A phenylalanine lies exposed on a strand of the target, the alpha subunit of phenylalanyl-tRNA synthetase from Flavobacteriaceae. Methionines flank it, and charged side chains lie farther across the surface. The binder is a nanobody of 121 residues, numbered sequentially along the chain rather than by an antibody scheme. All structures and outcomes here are computed, with no measured affinity behind them.

Target sequence: MRKDIDIPEVTDVHIAIVREWNTEYEWFDWYAYVINERKLPIEMVMVVSKGSDGQRKTATMRHAFPVVGPRDSQKVELIQAEVLEFDNQFDLSFFCEGKLYDKSFRFPKGSVTEKTIGKLPLLEAKGAMAQ

Starting nanobody: QVQLQESGGGLVQPGGSLRLSCAASGRTSDIYSSSWFRQAPGKEREFVAVAFYDFGATFYADSVQGRFTVSRDDAKNTVYLQMNSLKPEDTAVYYCAIRLDSDDPDIEYYWGQGTQVTVSA

Backbone model:
Amino acid sequence: MRKDIDIPEVTDVHIAIVREWNTEYEWFDWYAYVINERKLPIEMVMVVSKGSDGQRKTATMRHAFPVVGPRDSQKVELIQAEVLEFDNQFDLSFFCEGKLYDKSFRFPKGSVTEKTIGKLPLLEAKGAMAQ
Amino acid sequence: QVQLQESGGGLVQPGGSLRLSCAASGRTSDIYSSSWFRQAPGKEREFVAVAFYDFGATFYADSVQGRFTVSRDDAKNTVYLQMNSLKPEDTAVYYCAIRLDSDDPDIEYYWGQGTQVTVSA
């Protein structure tokens, strides 16, 4: 199996969990975002999210976006606070310049808290970048 | 552990058509995507087409858009590539690939051994 040789490495496209102020309810919510730092649009963006604590699993959530523009971001889904206590995996697929990119991003359980978040590219709100 | 068997390659004249098949066996539950790639002599392997199992989505490289069609027969665990209006620059070894939808954090692609397509006058 030779996945790393035949699929280009993902650069300048990120998954982040972002802490956003909800002005209507006056509290913070957590959202997953795709952040496209590339100078070109990314196309057919597919995001599949899953959480696990080793015994229980969250529902698998699936999202598709036809385009995320150059140097732009896309809100993907609300992440309930209790889900951050799971290991979370986001599988991202997209095309840029006719090439398929594919990467699995991880947030270990407990790694995303208001004390561990920081500055994100292209967004005013703070969050954590997936590794 | 997925085994892929490609077939349908061969020699064809410019303007002709071929249909490639890729039959998957083994541990094939929860397929995320089925793809076709190709590698011409002296060149890197390049993307041709993908069929995602979610949303019925397909996507094609610009060089084959409108000429090639990817499709699936889920009952047979088989993906097809219909290649029409073939050109000499389509000459390559064609590989199918499957990515499983799994909880494993490492993305795994399973590759076939390839089938030769030769387009020459």
């Amino acid at each position: 199996m030779r996945k790393d040789i035949d699929i280009p490495e993902v650069t300048d496209v990120h998954i982040a969990i972002v802490r956003e102020w909800n002005t209507e309810y006056e509290w913070f919510d957590w959202y997953a975002y795709v952040i496209n730092e590339r100078k070109l649009p990314i196309e057919m963006v597919m995001v599949v999210s899953k959480g696990s604590d080793g015994q229980r699993k969250t529902a698998t959530m699936r999202h598709a976006f036809p385009v995320v523009g150059p140097r732009d971001s896309q809100k993907v889904e609300l992440i309930q606070a209790e889900v951050l206590e799971f290991d979370n995996q986001f599988d991202l697929s997209f095309f840029c310049e006719g090439k398929l990119y594919d990467k699995s991003f991880r947030f270990p359980k407990g790694s995303v808290t208001e004390k561990t978040i920081g500055k994100l590219p292209l967004l005013e709100a703070k969050g954590a970048m997936a590794q | 552990q997925v085994q892929l068997q490609e077939s349908g390659g061969g020699l064809v004249q410019p303007g002709g058509s071929l249909r490639l098949s890729c039959a998957a066996s083994g541990r094939t539950s929860d397929i995320y995507s089925s793809s076709w790639f190709r590698q011409a002599p002296g060149k890197e392997r390049e993307f041709v087409a993908v069929a995602f199992y979610d949303f019925g989505a397909t996507f094609y490289a610009d060089s084959v858009q409108g000429r090639f069609t990817v499709s699936r027969d889920d009952a047979k665990n088989t993906v097809y590539l219909q290649m029409n209006s073939l050109k000499p620059e389509d000459t390559a070894v064609y590989y199918c690939a499957i990515r499983l939808d799994s909880d494993d954090p490492d993305i795994e692609y399973y590759w076939g051994q390839g089938t030769q397509v030769t387009v020459s006058a």

That phenylalanine is F95. At the start, the binder's F47, V50, F52 and F59 surround it, while its CDR3 loop meets the target's K50, K57, R62, D91 and D102 with opposite charges. Each candidate is compared with the baseline, the best design so far, whose edits it inherits.

## Candidate 1: positions 52 and 54

F to S at position 52 and D to N at position 54 together score far below the baseline. In CDR2, F52 covers the target's M46, S93 and F95, and D54 forms a salt bridge with its R62. The pair removes a ring and a charge, and no reliable complex emerges. Either loss could be responsible.

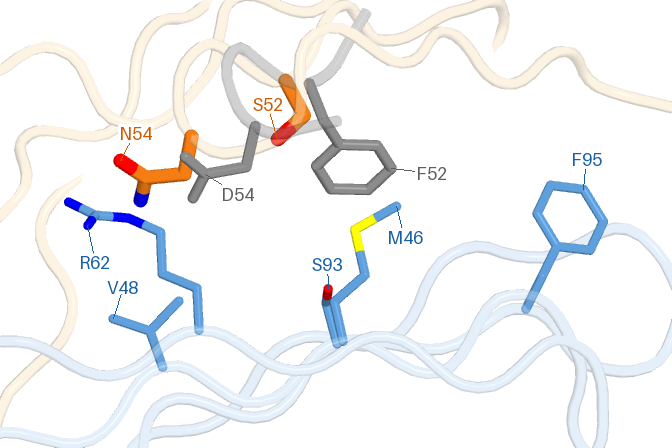
F to S at position 52 and D to N at position 54 near the target's M46, R62 and F95, with old side chains gray, new ones orange and target residues blue. Dashes in these pictures mark polar contacts in a single prediction; the text counts only contacts that most of the models share.

## Candidate 2: position 104

D to G at position 104 leaves predicted binding about level. This CDR3 aspartate only grazes the target's Q89. Glycine makes a backbone hydrogen bond there, but the binder's D101 loses its salt bridge to the target's K50, perhaps offsetting the gain.

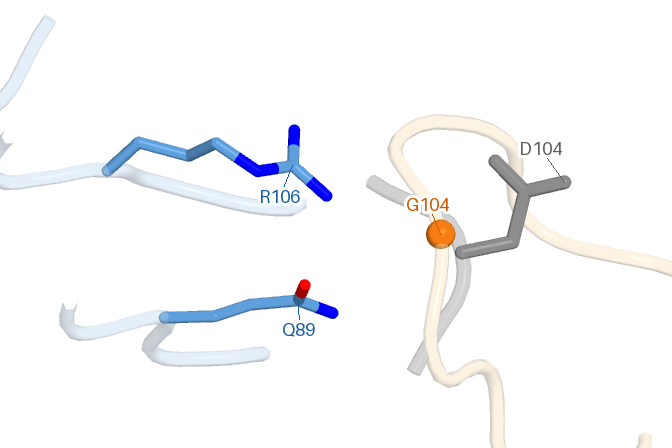
D to G at position 104, beside the target's Q89 and R106.

## Candidate 3: positions 104 and 107

D to S at position 104 with I to A at position 107 is predicted to diminish binding sharply. The binder's placement becomes uncertain. Its I107 lies along the target's D102, K103 and S104, a stretch alanine could hardly cover. Since position 104 tolerates glycine, the isoleucine is the likelier loss, though this is unproven.

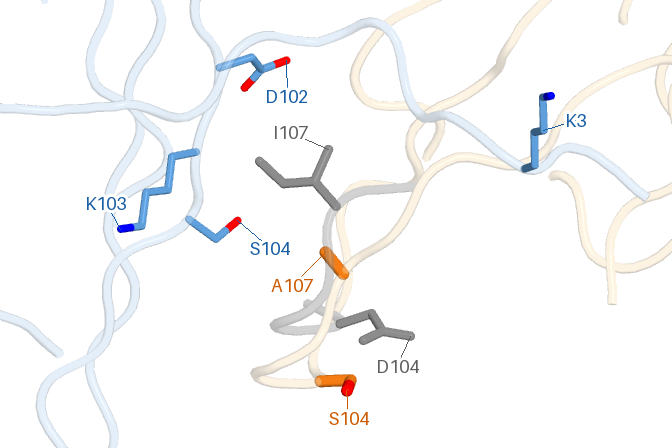
D to S at position 104 and I to A at position 107, with the target's D102, K103 and S104.

## Candidate 4: position 59

F to M at position 59 scores on a par with the baseline, which stands. Both side chains rest against the target's M44 and F95, suggesting that a long, flexible hydrophobic group can replace this CDR2 ring.

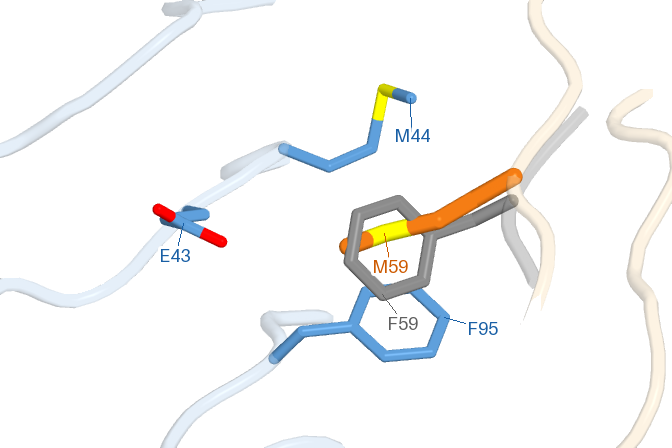
F to M at position 59, near the target's M44 and F95.

## Candidate 5: positions 55 and 99

With F to R at position 55 and R to S at position 99, the design scores far below the baseline and has no dependable binding mode. The binder's F55 covers the target's M46, R62, H63 and A64, where arginine would bring like charges together. Serine cannot keep R99's salt bridges to the target's D91 and D102. Both are plausible causes.

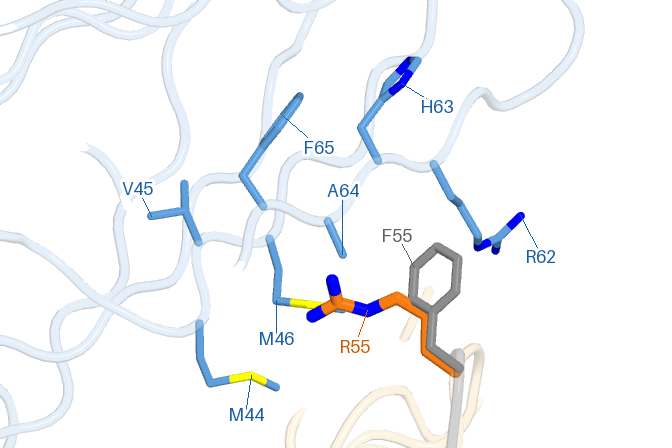
F to R at position 55, overlaid on the earlier design's pose, with the target's M46, R62, H63 and A64.

## Candidate 6: positions 105 and 108

P to T at position 105 plus E to P at position 108 is predicted to diminish binding greatly. The binder's P105 leans on the target's R106, while E108 has no lasting contact. Moving a proline may reshape CDR3, but the resulting complex is too uncertain to tell.

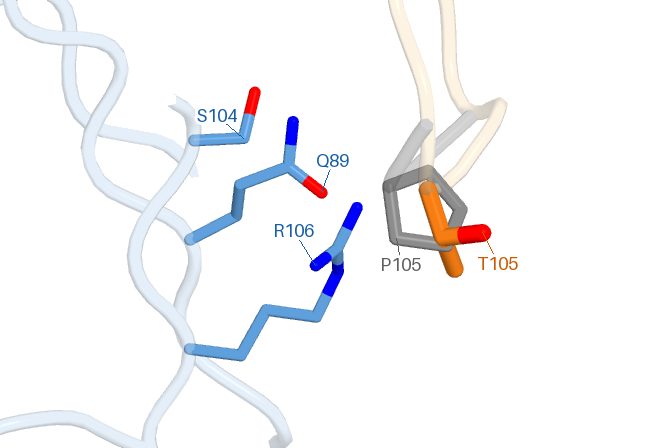
P to T at position 105, with the target's Q89, S104 and R106.

## Candidate 7: position 57

A to V at position 57 is predicted to boost binding, and this candidate becomes the baseline. Valine adds nonpolar bulk to CDR2 beside the target's M44. Both residues only brush that methionine, however, so the contacts do not explain the gain.

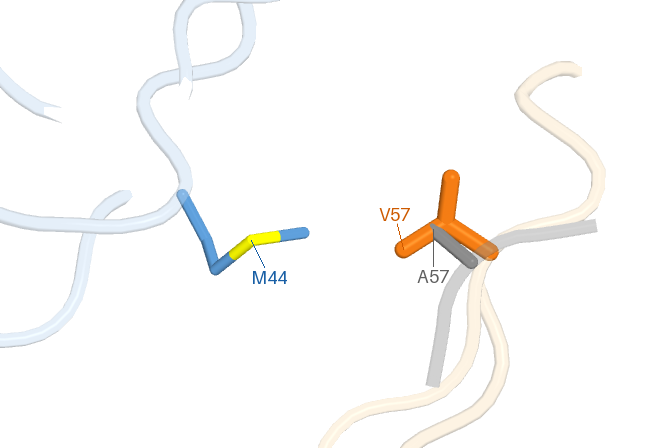
A to V at position 57, next to the target's M44.

## Candidate 8: positions 32 and 52

Y to T at position 32 and F to A at position 52 score far below the new baseline. In CDR1, Y32 hydrogen-bonds to the target's S93, next to where F52 covers M46 and F95. Without both rings no convincing complex forms, and their contributions cannot be separated.

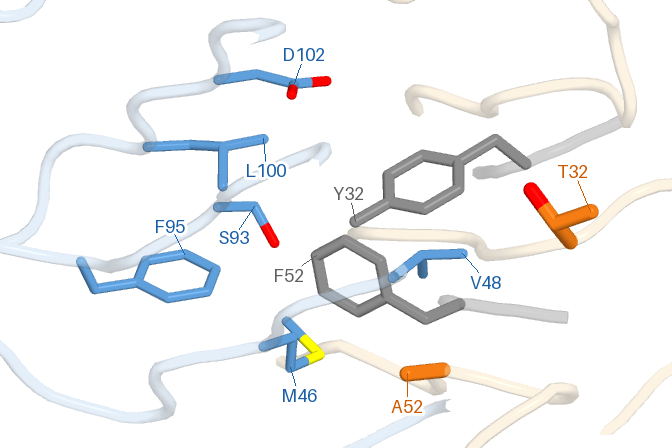
Y to T at position 32 and F to A at position 52, with the target's M46, S93 and F95.

## Candidate 9: position 105

On its own, P to T at position 105 scores below the baseline. Threonine exchanges proline's packing against the target's R106 for a backbone hydrogen bond, and contacts elsewhere shift both ways. The new bond may not repay the loss of proline's rigidity.

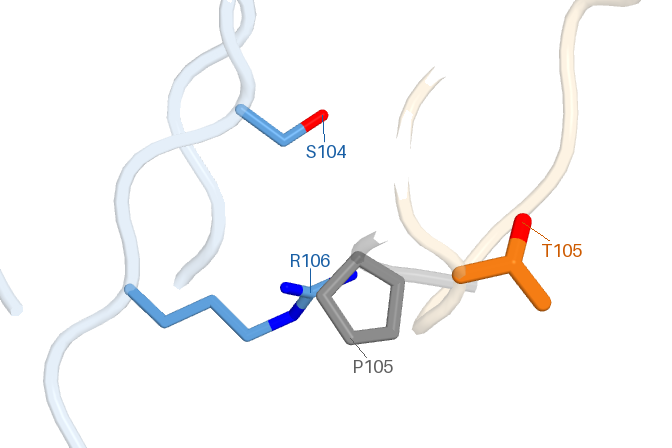
P to T at position 105, beside the target's S104 and R106.

## Candidate 10: positions 32 and 59

Y to F at position 32 with F to L at position 59 is predicted to diminish binding. The binder's F32 touches the target's V48 but lacks the hydroxyl that bonds to S93. Its L59 still meets the target's M44 and F95. The missing bond is the visible change, though leucine may share the cost.

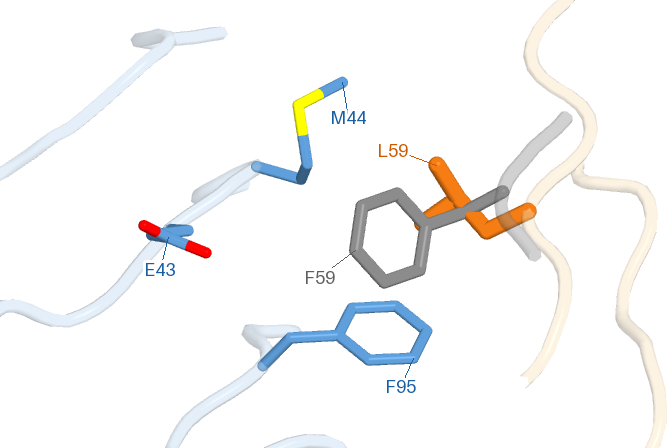
F to L at position 59, near the target's M44 and F95.

## Candidate 11: positions 57 and 59

V to A at position 57 and F to L at position 59 together score below the baseline. Alanine loses the faint contact with the target's M44, while leucine keeps M44 and F95. Undoing the earlier gain could suffice, so leucine's own effect remains unknown.

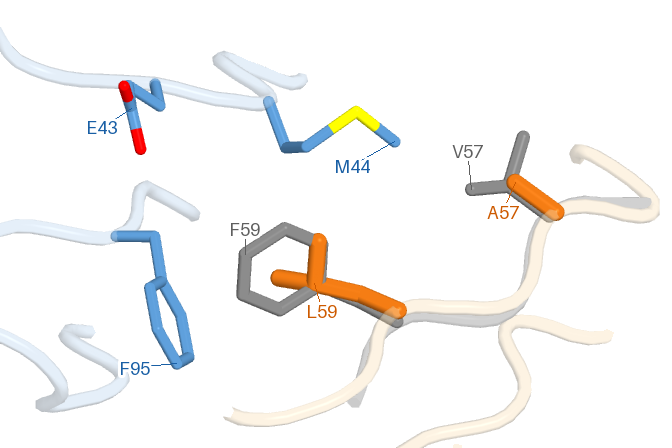
V to A at position 57 and F to L at position 59, with the target's M44 and F95.

## Candidate 12: position 59

F to G at position 59 is predicted to diminish binding. Glycine scarcely reaches the target's M44 and F95, and other contacts rearrange, with the binder's F47 and V50 meeting the target's L100. Given that methionine is tolerated, hydrophobic bulk seems to matter more than aromaticity.

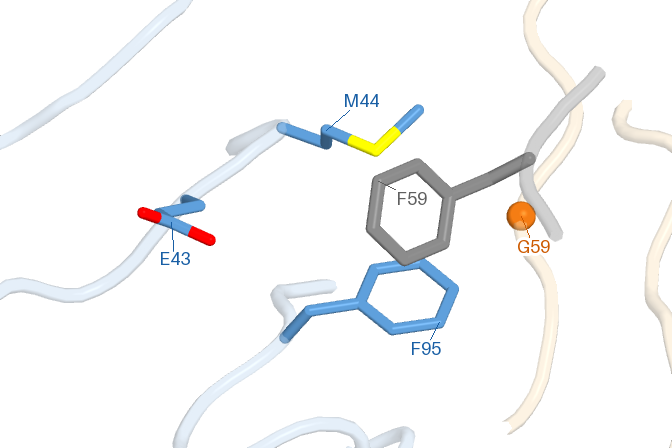
F to G at position 59, facing the target's M44 and F95.

## Candidate 13: position 32

Y to I at position 32 scores far below the baseline. Isoleucine cannot hydrogen-bond to the target's S93, and no trustworthy pose remains. Candidate 10 lacks that bond too yet suffers less, which suggests that the ring contributes in its own right.

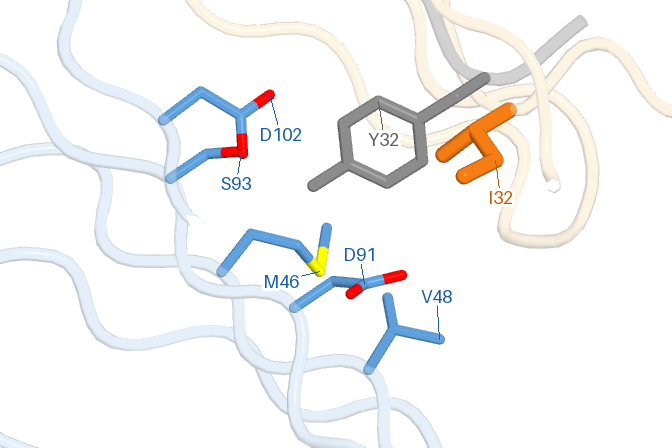
Y to I at position 32, among the target's V48, D91, S93 and D102.

## Candidate 14: position 105

Placing a charge in CDR3, P to D at position 105, is predicted to diminish binding. Aspartate gives up the contact with the target's R106, forms no salt bridge to it, and only skims Q89 and S104. As with threonine, proline's shape or stiffness appears to be missed.

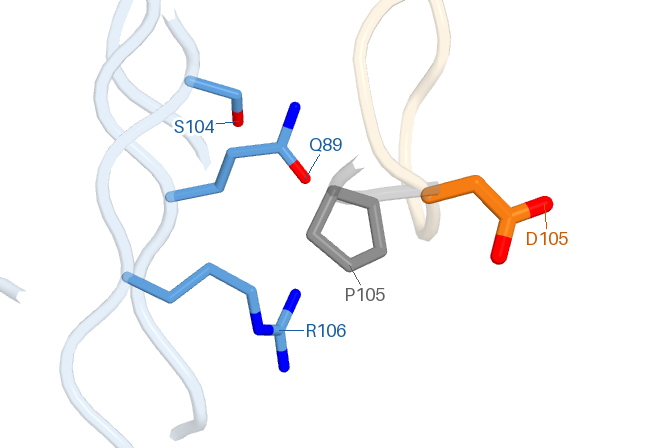
P to D at position 105, with the target's Q89, S104 and R106.

## Candidate 15: positions 30 and 33

D to S at position 30 with S to F at position 33 is predicted to boost binding greatly, and both edits enter the baseline. Neither original CDR1 residue holds a contact, nor does S30. The new F33 reaches the target's I7, L100 and D102, while the binder's Y109 stops packing against D102. Burying those nonpolar side chains probably drives the gain, although neither edit is tested alone.

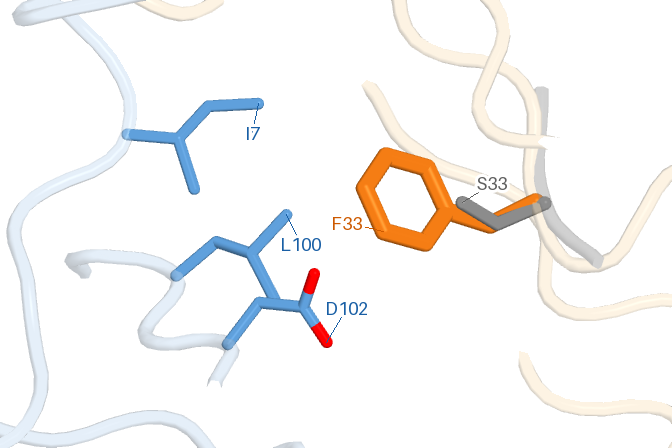
S to F at position 33, with the target's I7, L100 and D102.

## Candidate 16: positions 34 and 104

S to A at position 34 and D to T at position 104 make little difference to predicted binding, and are not kept. Position 34 stays clear of the target. The binder's T104 gains a backbone hydrogen bond to the target's Q89, while P105 loses contact with that glutamine.

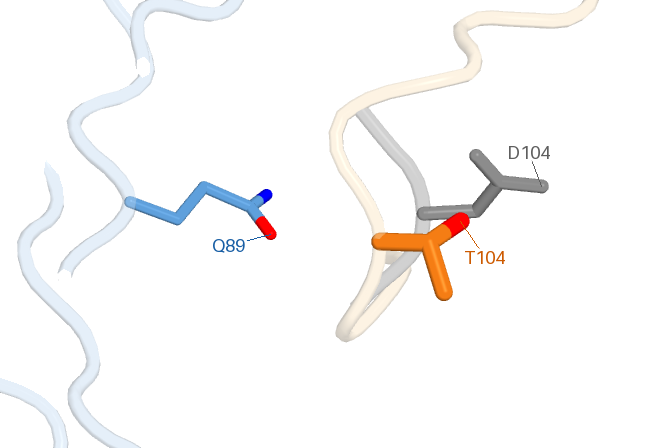
D to T at position 104, beside the target's Q89.

## Candidate 17: positions 50 and 103

V to I at position 50 with D to F at position 103 scores level with the baseline, which stays. Isoleucine keeps valine's contacts with the target's F95 and L100. Phenylalanine trades salt bridges to the target's K50 and K57 for broad packing, including K50, Q89 and R106, and a backbone hydrogen bond to R106. Meanwhile the binder's F52 slips off F95 and L100, so gains and losses may cancel.

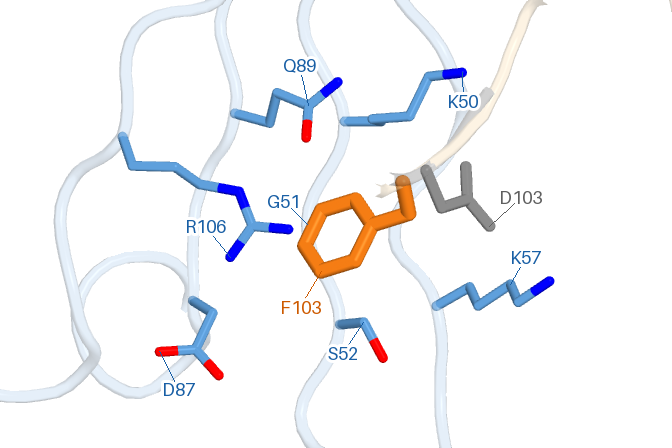
D to F at position 103, with the target's K50, K57, Q89 and R106.

## Candidate 18: position 104

Alone, D to T at position 104 leaves predicted binding essentially unchanged. The backbone bond to the target's Q89 appears again, while the binder's D101 loses its salt bridge to the target's R62. As with glycine, an added bond brings no net benefit.

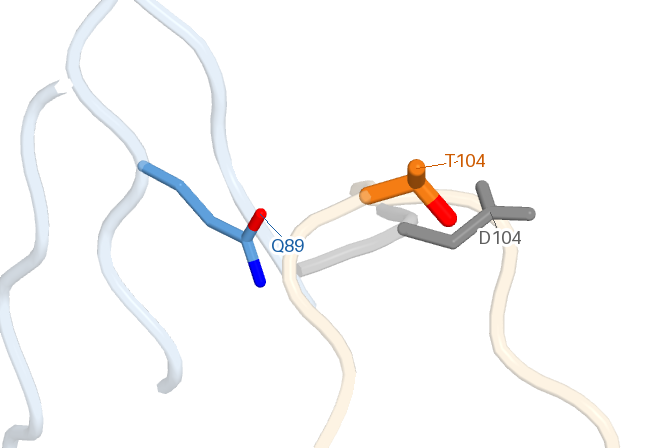
D to T at position 104, near the target's Q89.

## What the target wants

The best design is candidate 15, which scores far above the start in a confidently modelled complex. It carries D to S at position 30, S to F at position 33 and A to V at position 57.

Final nanobody: QVQLQESGGGLVQPGGSLRLSCAASGRTSSIYFSSWFRQAPGKEREFVAVAFYDFGVTFYADSVQGRFTVSRDDAKNTVYLQMNSLKPEDTAVYYCAIRLDSDDPDIEYYWGQGTQVTVSA

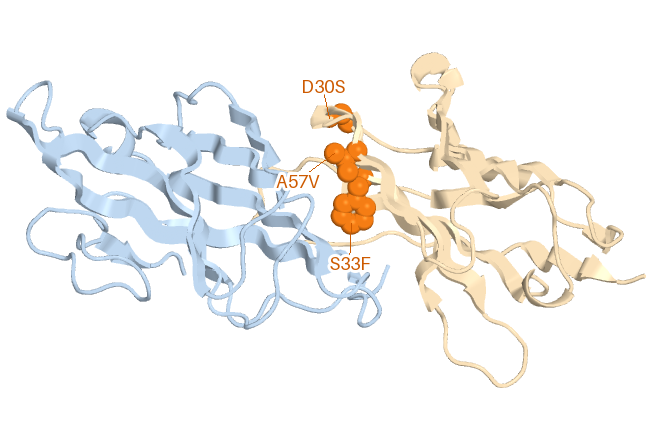
The whole final complex, with the target pale blue, the binder pale orange and side chains that differ from the start as orange spheres.

The predictions favor broad hydrophobic cover of the target's M44, M46, F95 and L100. The binder supplies it with rings at positions 52 and 55, aliphatic side chains at 50 and 57, and phenylalanine or methionine at 59. In CDR1, they favor tyrosine at 32, bonded to the target's S93, and probably phenylalanine at 33, against its I7 and L100.

Around this core, the favored design matches charges: the binder's D54 with the target's R62, D101 with K50 and R62, and R99 with D91 and D102. Support for D54 and R99, as for F52, F55 and I107, comes from contacts and paired edits only. Proline is preferred at 105, whereas 104 accepts glycine or threonine and 103 can apparently trade charge for packing.

The predictions argue against stripping large side chains from the core, replacing Y32 or P105, and assuming that an extra hydrogen bond at the edge improves a design.